# Fitting a minibinder to a surface of loops

The surface this 90-residue minibinder covers consists mostly of loops, where charged and polar side chains mix with hydrophobic patches. It belongs to a nucleotide modification associated domain-containing protein from Fibrobacterota. All structures and binding outcomes here are computed predictions, not measurements.

Target: MNFGIMNKSLDSIQWQDYRASNTGMIVFYTSDPISEIPIREIPEEMDSSIMPEPNYENKVYGFYGCVRPKIRSAFVKAKIRYLFFLTRYAGTKEEFKDKLIITGFFYINKTGDMQKLHLRYIPESSCMDNDSCIALRADEAHFVSLNDAYIVDDEKLKSWGYNAKITRQLRITLDAEKTSRILDWLKSKPNQIETYIKETKRLEPHSETGEDEESE

Starting binder: GLQESVQIIKDGKKYVVLFDLVGKDYAEIQVFDEDSDSLGPIAADELDLESEDKAREDARKFLRKHFNEEQVQKAMDNFEKFLRIWRKLR

The two are predicted to dock like this:
Amino acid sequence: MNFGIMNKSLDSIQWQDYRASNTGMIVFYTSDPISEIPIREIPEEMDSSIMPEPNYENKVYGFYGCVRPKIRSAFVKAKIRYLFFLTRYAGTKEEFKDKLIITGFFYINKTGDMQKLHLRYIPESSCMDNDSCIALRADEAHFVSLNDAYIVDDEKLKSWGYNAKITRQLRITLDAEKTSRILDWLKSKPNQIETYIKETKRLEPHSETGEDEESE
Amino acid sequence: GLQESVQIIKDGKKYVVLFDLVGKDYAEIQVFDEDSDSLGPIAADELDLESEDKAREDARKFLRKHFNEEQVQKAMDNFEKFLRIWRKLR
Repeated sequence: MNFGIMNKSLDSIQWQDYRASNTGMIVFYTSDPISEIPIREIPEEMDSSIMPEPNYENKVYGFYGCVRPKIRSAFVKAKIRYLFFLTRYAGTKEEFKDKLIITGFFYINKTGDMQKLHLRYIPESSCMDNDSCIALRADEAHFVSLNDAYIVDDEKLKSWGYNAKITRQLRITLDAEKTSRILDWLKSKPNQIETYIKETKRLEPHSETGEDEESE
Repeated sequence: GLQESVQIIKDGKKYVVLFDLVGKDYAEIQVFDEDSDSLGPIAADELDLESEDKAREDARKFLRKHFNEEQVQKAMDNFEKFLRIWRKLR
């Protein structure tokens, strides 16, 4: 029996309107090495009811557990409006090999408290405080093709004040000016969100047909 | 996945050291400044878990750039918990 932990968590979230400024935050995801489209890597051990994040189909993203004990309050205090999704290209096109790219954004307009059974399946872990988690829902989502992605070199990272290695915990808060530069670029390019969703479903472990659901 | 963190107080300021399992046999170590406006790490590195002794050595080397030996040991105690859990997940 597949347990839809992410989908079940979305159904249980009480979404609240979120007041924010015109600031943004860059976050990192690991791109899928099998796909030529830089979608989020889909773990082989996940069932098809668990949606990798950023979740473009449902327009959700979350900060989980004890990644940073105050992440919920810090995110709200920073009044972040835009999440920008940074990844390192993992596909086969040589001109993009190992390049850091921003591939899309969410316009965040709702937040929610989240309880996730998935985060609790490791009972020995000290990261059991799900009340510090924050779920985010976007009113608008935008994904661009690889050729339209916003290239991020070391000079841009330095200008944004980021001096650490690129890790999955990368978070770069941007003021309105820097936010608008990235946003204006991405919005100038065709929105390929349907292409992202289709590719994700093609690579999901149980994505044999569109009607191969357990109807439940 | 597996994440373990610990708070370190240095000169009256709060820091968090995070160990984050990224792949089957590798992890990331990160330092956050809790009092900073930045929500991301101020320093980060990768740890290869295929050799636990090397991972310990590399973690200590990274932590020494930021903390004194007492603080490093507190973070390393947390890393030992991380390794214990990781062995159960393999």

Each mutant applies its changes to the best design so far.

## 1. L18F and V22L

Problem: Binder Leu18 rests against target Val67 and Gln169, and binder Val22 against target Arg168. Is L18F with V22L an upgrade?

Solution: No, a large predicted downgrade, with no reliable placement on the target. Larger side chains may crowd this strand's contact face, though neither change is tested alone. The starting design stays.

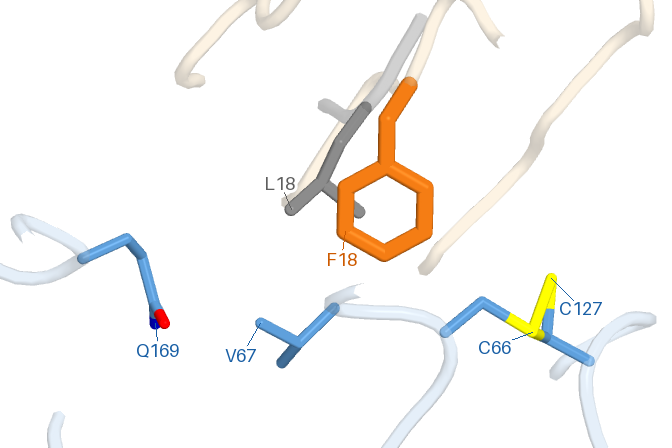
L18F, with the old side chain gray, the new one orange, and target residues, including Val67 and Gln169, blue. Here and below, any dashes link polar atoms that lie close in one sampled model; only those that persist from model to model count as bonds in the text.

## 2. G23R and G40S

Problem: Binder Gly23 has no lasting contact, while Gly40 pairs backbones with target Arg171. With G23R and G40S, is binding tightened or loosened?

Solution: Tightened, by the look of the prediction, and both carry forward. Binder Ser40 meets target Tyr162 and hydrogen-bonds to the Arg171 backbone, while binder Arg23 only grazes target Thr30 and Glu41. Replacing flexible glycines may also steady the binder.

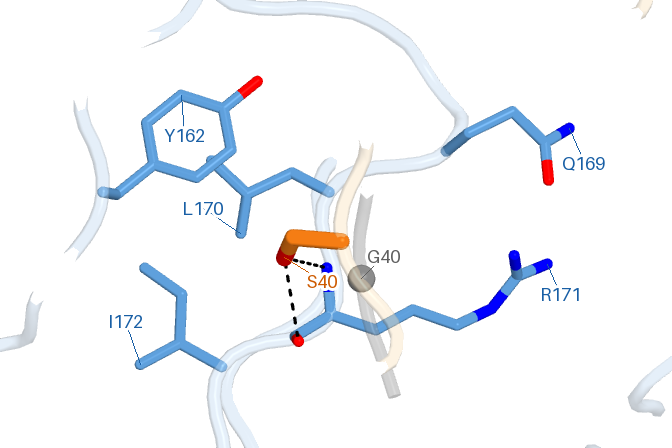
G40S beside target Tyr162 and Arg171.

## 3. Q3M and D25Y

Problem: Binder Gln3, on the first strand, touches target Val67; binder loop residue Asp25 has no regular partner. Will the target be bound less tightly after Q3M and D25Y?

Solution: Yes, far less tightly in the prediction, so the mutant is dropped. No dependable arrangement emerges, leaving no contacts to explain why.

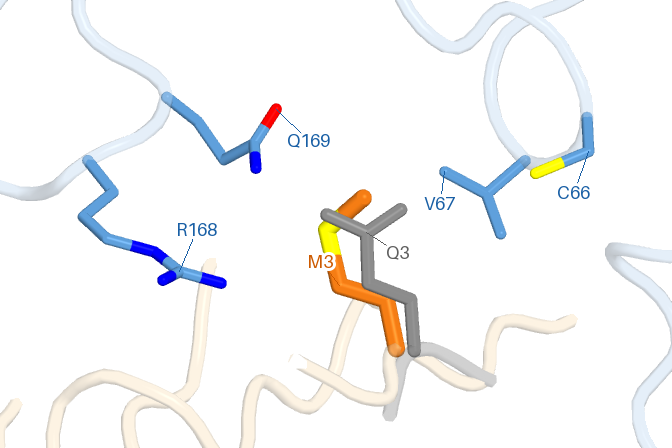
Q3M laid onto the earlier design's pose, near target Val67 and Gln169.

## 4. Q3M, N78V and W86R

Problem: Binder Gln3 still touches target Val67, while binder helix residues Asn78 and Trp86 lack lasting target contacts. How does predicted affinity respond to Q3M, N78V and W86R?

Solution: It rises, and all three are kept. Binder Met3 reaches target Phe3, Tyr64 and Val67, a hydrophobic patch that plausibly suits methionine. The helix changes may contribute too, and D25Y becomes the likelier culprit in mutant 3.

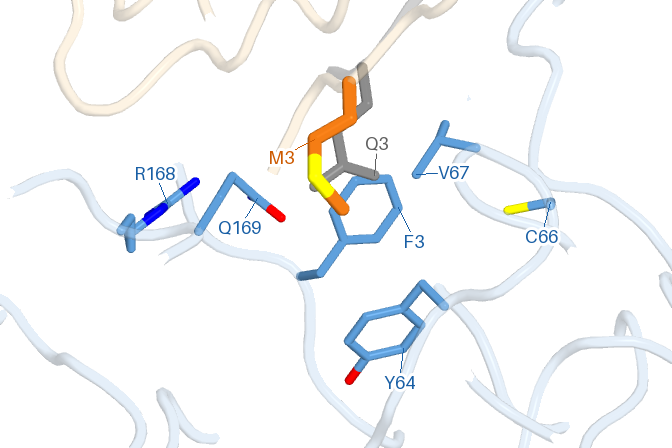
Q3M beside target Phe3, Tyr64 and Val67.

## 5. L39R and E46Q

Problem: Binder loop residue Leu39 nestles against target Lys70, Ile71, Ala74 and Arg171; binder Glu46 brushes target Lys165. Do L39R and E46Q leave binding unchanged?

Solution: No, predicted binding goes down sharply, and neither is kept. Binder Gln46 has no steady partner, and Arg39 sits close to target Arg68, suggesting repulsion between positive charges.

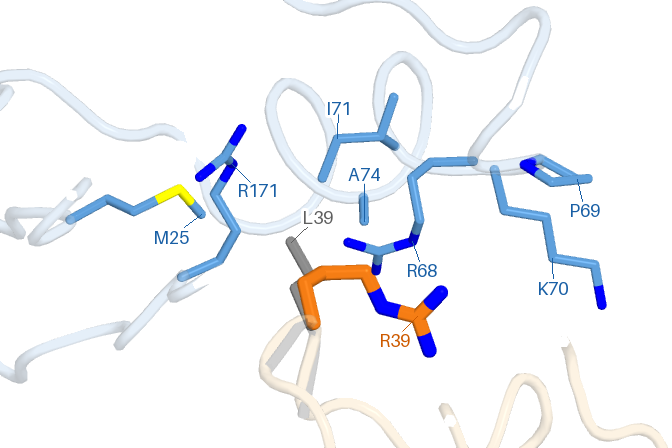
L39R among target Arg68, Ile71 and Arg171.

## 6. K88R

Problem: Lys88, on the binder's second helix, forms a salt bridge with target Glu124. Is the K88R mutant a stronger binder?

Solution: No, it is predicted to bind about as well, so lysine stays. Arginine keeps the bridge and adds a hydrogen bond to target Pro123's backbone. Either positive side chain seems sufficient.

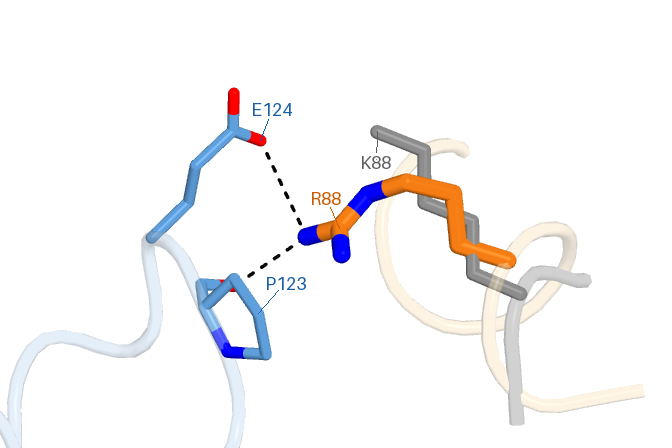
K88R beside target Pro123 and Glu124.

## 7. S40R

Problem: Binder loop residue Ser40 touches target Tyr162 and hydrogen-bonds to the Arg171 backbone. Is S40R an upgrade?

Solution: No, a predicted downgrade, so serine remains. Arginine bonds to target Asn163 and the Gly161 backbone but lets go of Arg171. Those new bonds probably fail to replace a short, well-placed backbone anchor.

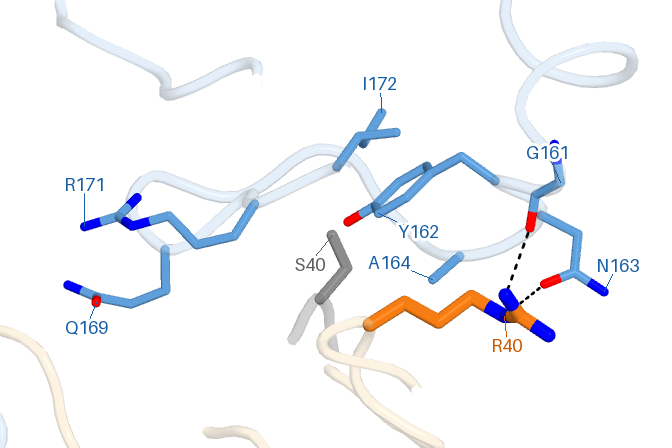
S40R near target Gly161, Tyr162, Asn163 and Arg171.

## 8. Q30N

Problem: Gln30, on the binder's third strand, lies against target Thr167 and Gln169. With Q30N, is binding tightened or loosened?

Solution: Tightened, as modelled, and the change carries forward. Asparagine keeps both contacts and hydrogen-bonds to target Thr167, as glutamine does in the starting design. The shorter amide seems better positioned for that bond here.

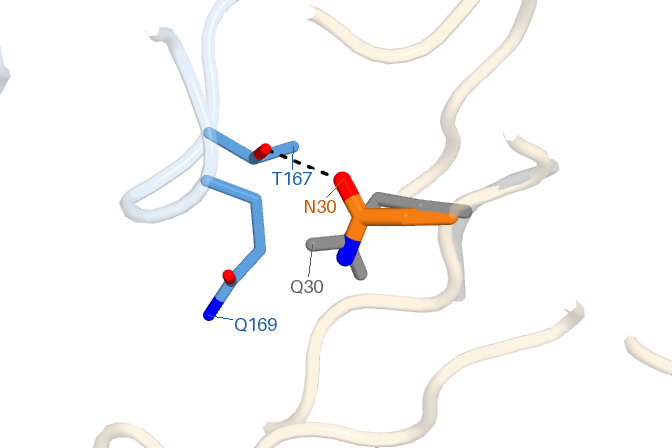
Q30N beside target Thr167 and Gln169.

## 9. E28R, E34K and I85V

Problem: Binder Glu28 bonds to target Arg168's backbone, binder Glu34 forms a salt bridge with target Arg68, and binder Ile85 touches target Glu124. Will the target be bound less tightly after E28R, E34K and I85V?

Solution: Yes, much less tightly by prediction, and all are discarded. No trustworthy complex emerges. Reversing two negative charges near target arginines is a plausible cause, though the smaller valine may also matter.

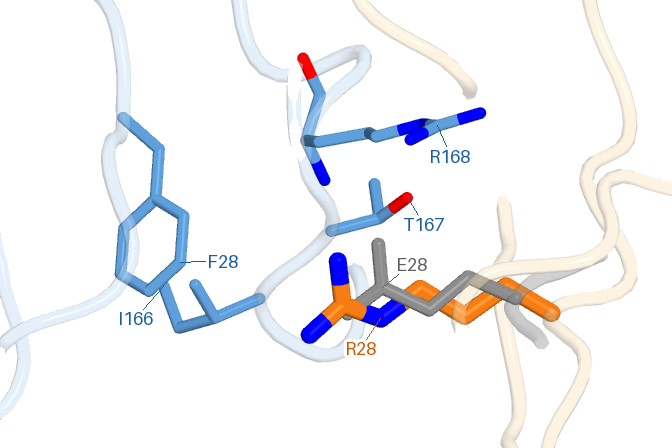
E28R near target Thr167 and Arg168.

## 10. E34Y, S36D and L39A

Problem: Binder loop residues Glu34, Ser36 and Leu39 all contact target Lys70, with the glutamate also bridging to Arg68. What happens to predicted affinity with E34Y, S36D and L39A?

Solution: It falls, so the loop stays as it is. Tyrosine meets target Pro69 and Lys70 without the salt bridge, aspartate disengages, and alanine packs only against target Ile71. Lost charge pairing and reduced hydrophobic contact may both count.

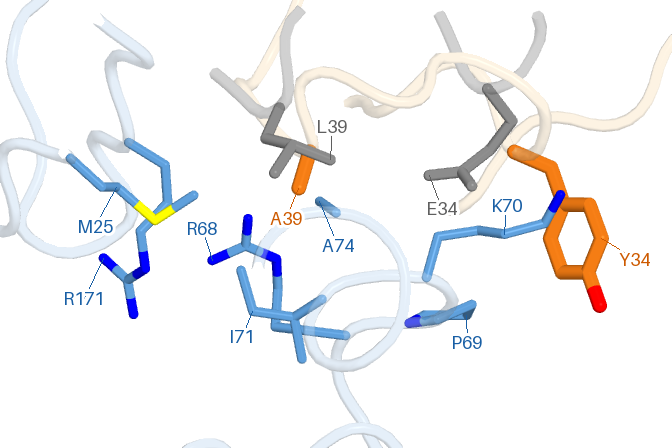
L39A and E34Y near target Arg68, Lys70 and Ile71.

## 11. M3H, R23H and F32E

Problem: Binder Met3 touches target Tyr64 and Val67, binder Arg23 now forms a salt bridge with target Glu41, and binder Phe32 covers target Arg68 and Gln169. Do M3H, R23H and F32E leave binding unchanged?

Solution: No, computed binding goes down, and none is kept. Binder His3 loses target Tyr64 while gaining other neighbors, and binder His23 only hydrogen-bonds to target Glu41. Binder Glu32 gains salt bridges to target Arg68 and Arg171, apparently too little compensation.

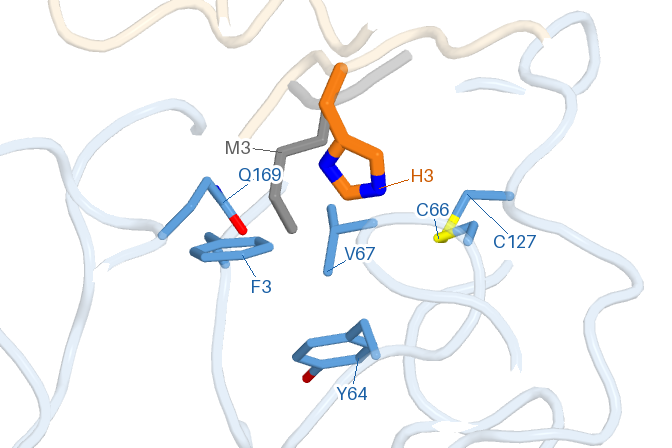
M3H among target Phe3, Tyr64, Val67 and Cys127.

## 12. S38T

Problem: Binder loop residue Ser38 only skims target Lys70. Is the S38T mutant a stronger binder?

Solution: No, its expected binding is about the same, and serine stays. Threonine finds no lasting partner, suggesting this position contributes little.

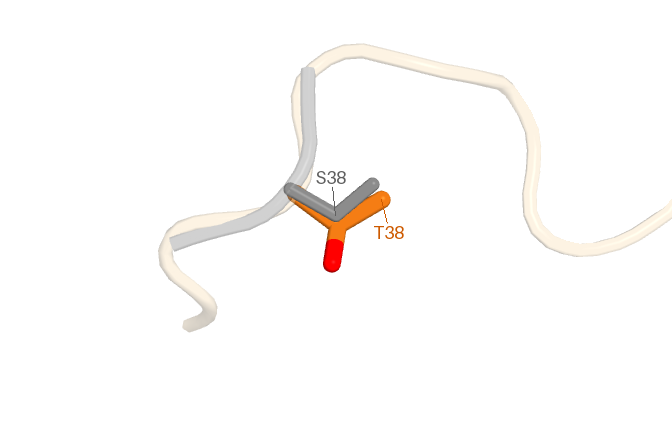
S38T, with no target residue close enough to draw.

## 13. S36Q and P41V

Problem: Binder Ser36 makes a backbone hydrogen bond with target Lys70; binder Pro41 sits against target Tyr162 and Gln169. Is S36Q with P41V an upgrade?

Solution: No, a steep predicted downgrade, and both are dropped. Valine keeps proline's partners and adds target Ala164, but glutamine loses the bond to target Lys70. Without that bond and proline's rigid ring, the binder loop may hold its shape less well.

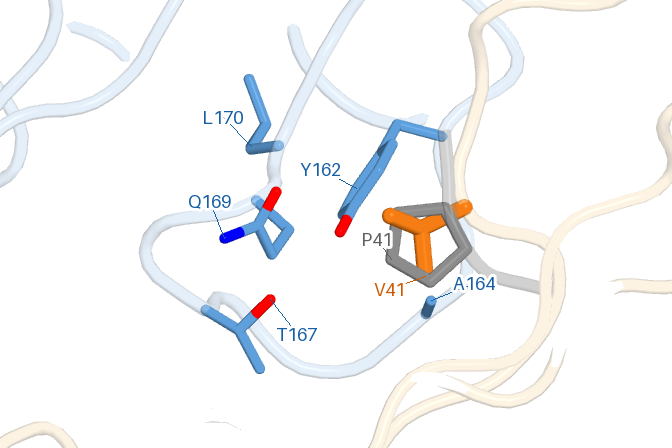
P41V beside target Tyr162, Ala164 and Gln169.

## 14. D20I and L39M

Problem: Binder Asp20 forms a salt bridge with target Arg168 and a hydrogen bond with Gln169; binder Leu39 leans on the target helix around Ile71. With D20I and L39M, is binding tightened or loosened?

Solution: Loosened, the prediction suggests, so neither carries forward. Methionine adds target Met25 and Phe75 but loses Arg68 and Lys70, while isoleucine merely touches target Gln169. Losing aspartate's polar bonds may outweigh any packing gain.

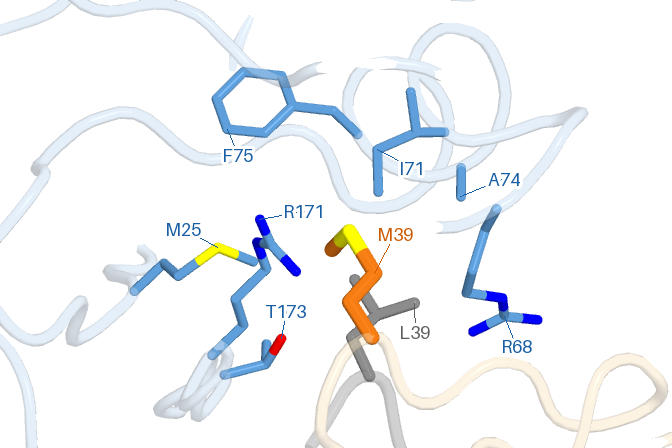
L39M among target Met25, Ile71 and Phe75.

## 15. E4D, S36D and D37P

Problem: Binder Glu4 hydrogen-bonds to target Ser125 and Ser126. Binder Ser36 bonds to target Lys70, which binder Asp37 grazes. Will the target be bound less tightly after E4D, S36D and D37P?

Solution: Yes, less tightly as computed, and the mutant is set aside. Binder Asp4 reaches only target Ser126, binder Asp36 disengages, and binder Pro37 brushes target Thr173. Shorter reach and a reshaped loop could each contribute.

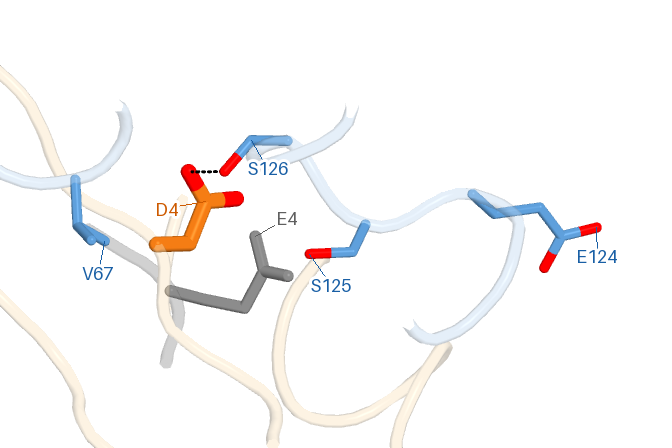
E4D beside target Ser125 and Ser126.

## What the target wants

The best design overall is mutant 8, which carries Q3M, G23R, Q30N, G40S, N78V and W86R. It is predicted to bind far better than the start, with a confidently modelled interface.

Final binder: GLMESVQIIKDGKKYVVLFDLVRKDYAEINVFDEDSDSLSPIAADELDLESEDKAREDARKFLRKHFNEEQVQKAMDVFEKFLRIRRKLR

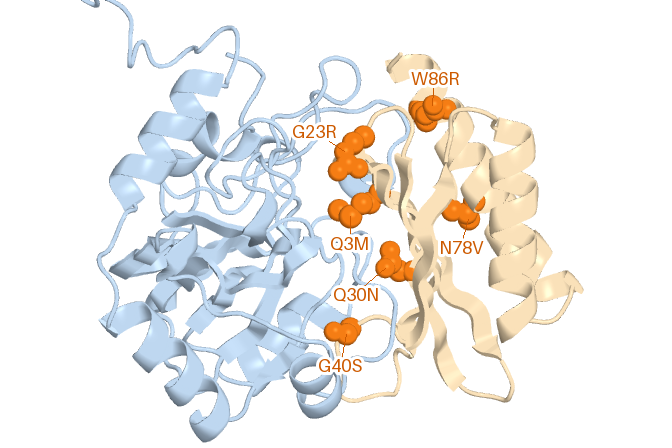
The final complex, with the target pale blue, the binder pale orange, and side chains differing from the start as orange spheres.

The predictions favor binder strands fitted closely against target Val67, Arg68 and Thr167 to Gln169. On the binder, that means hydrophobic Met3, Leu18, Val22 and Phe32 alongside a short amide at position 30, the only gain traced to a single change. They also favor a binder loop with hydrophobic Leu39, small polar Ser40 and rigid Pro41.

Around this core, the preferred binder has acids at positions 4, 20, 28 and 34, and positive side chains at 23 and 88 facing target Glu41 and Glu124.

Predicted binding suffers in mutants with extra bulk at binder positions 18 and 22, positive charge at 28, 34, 39 or 40, or a replacement for Ser36. Apart from S40R, these warnings come from combined changes, so each position's share remains uncertain.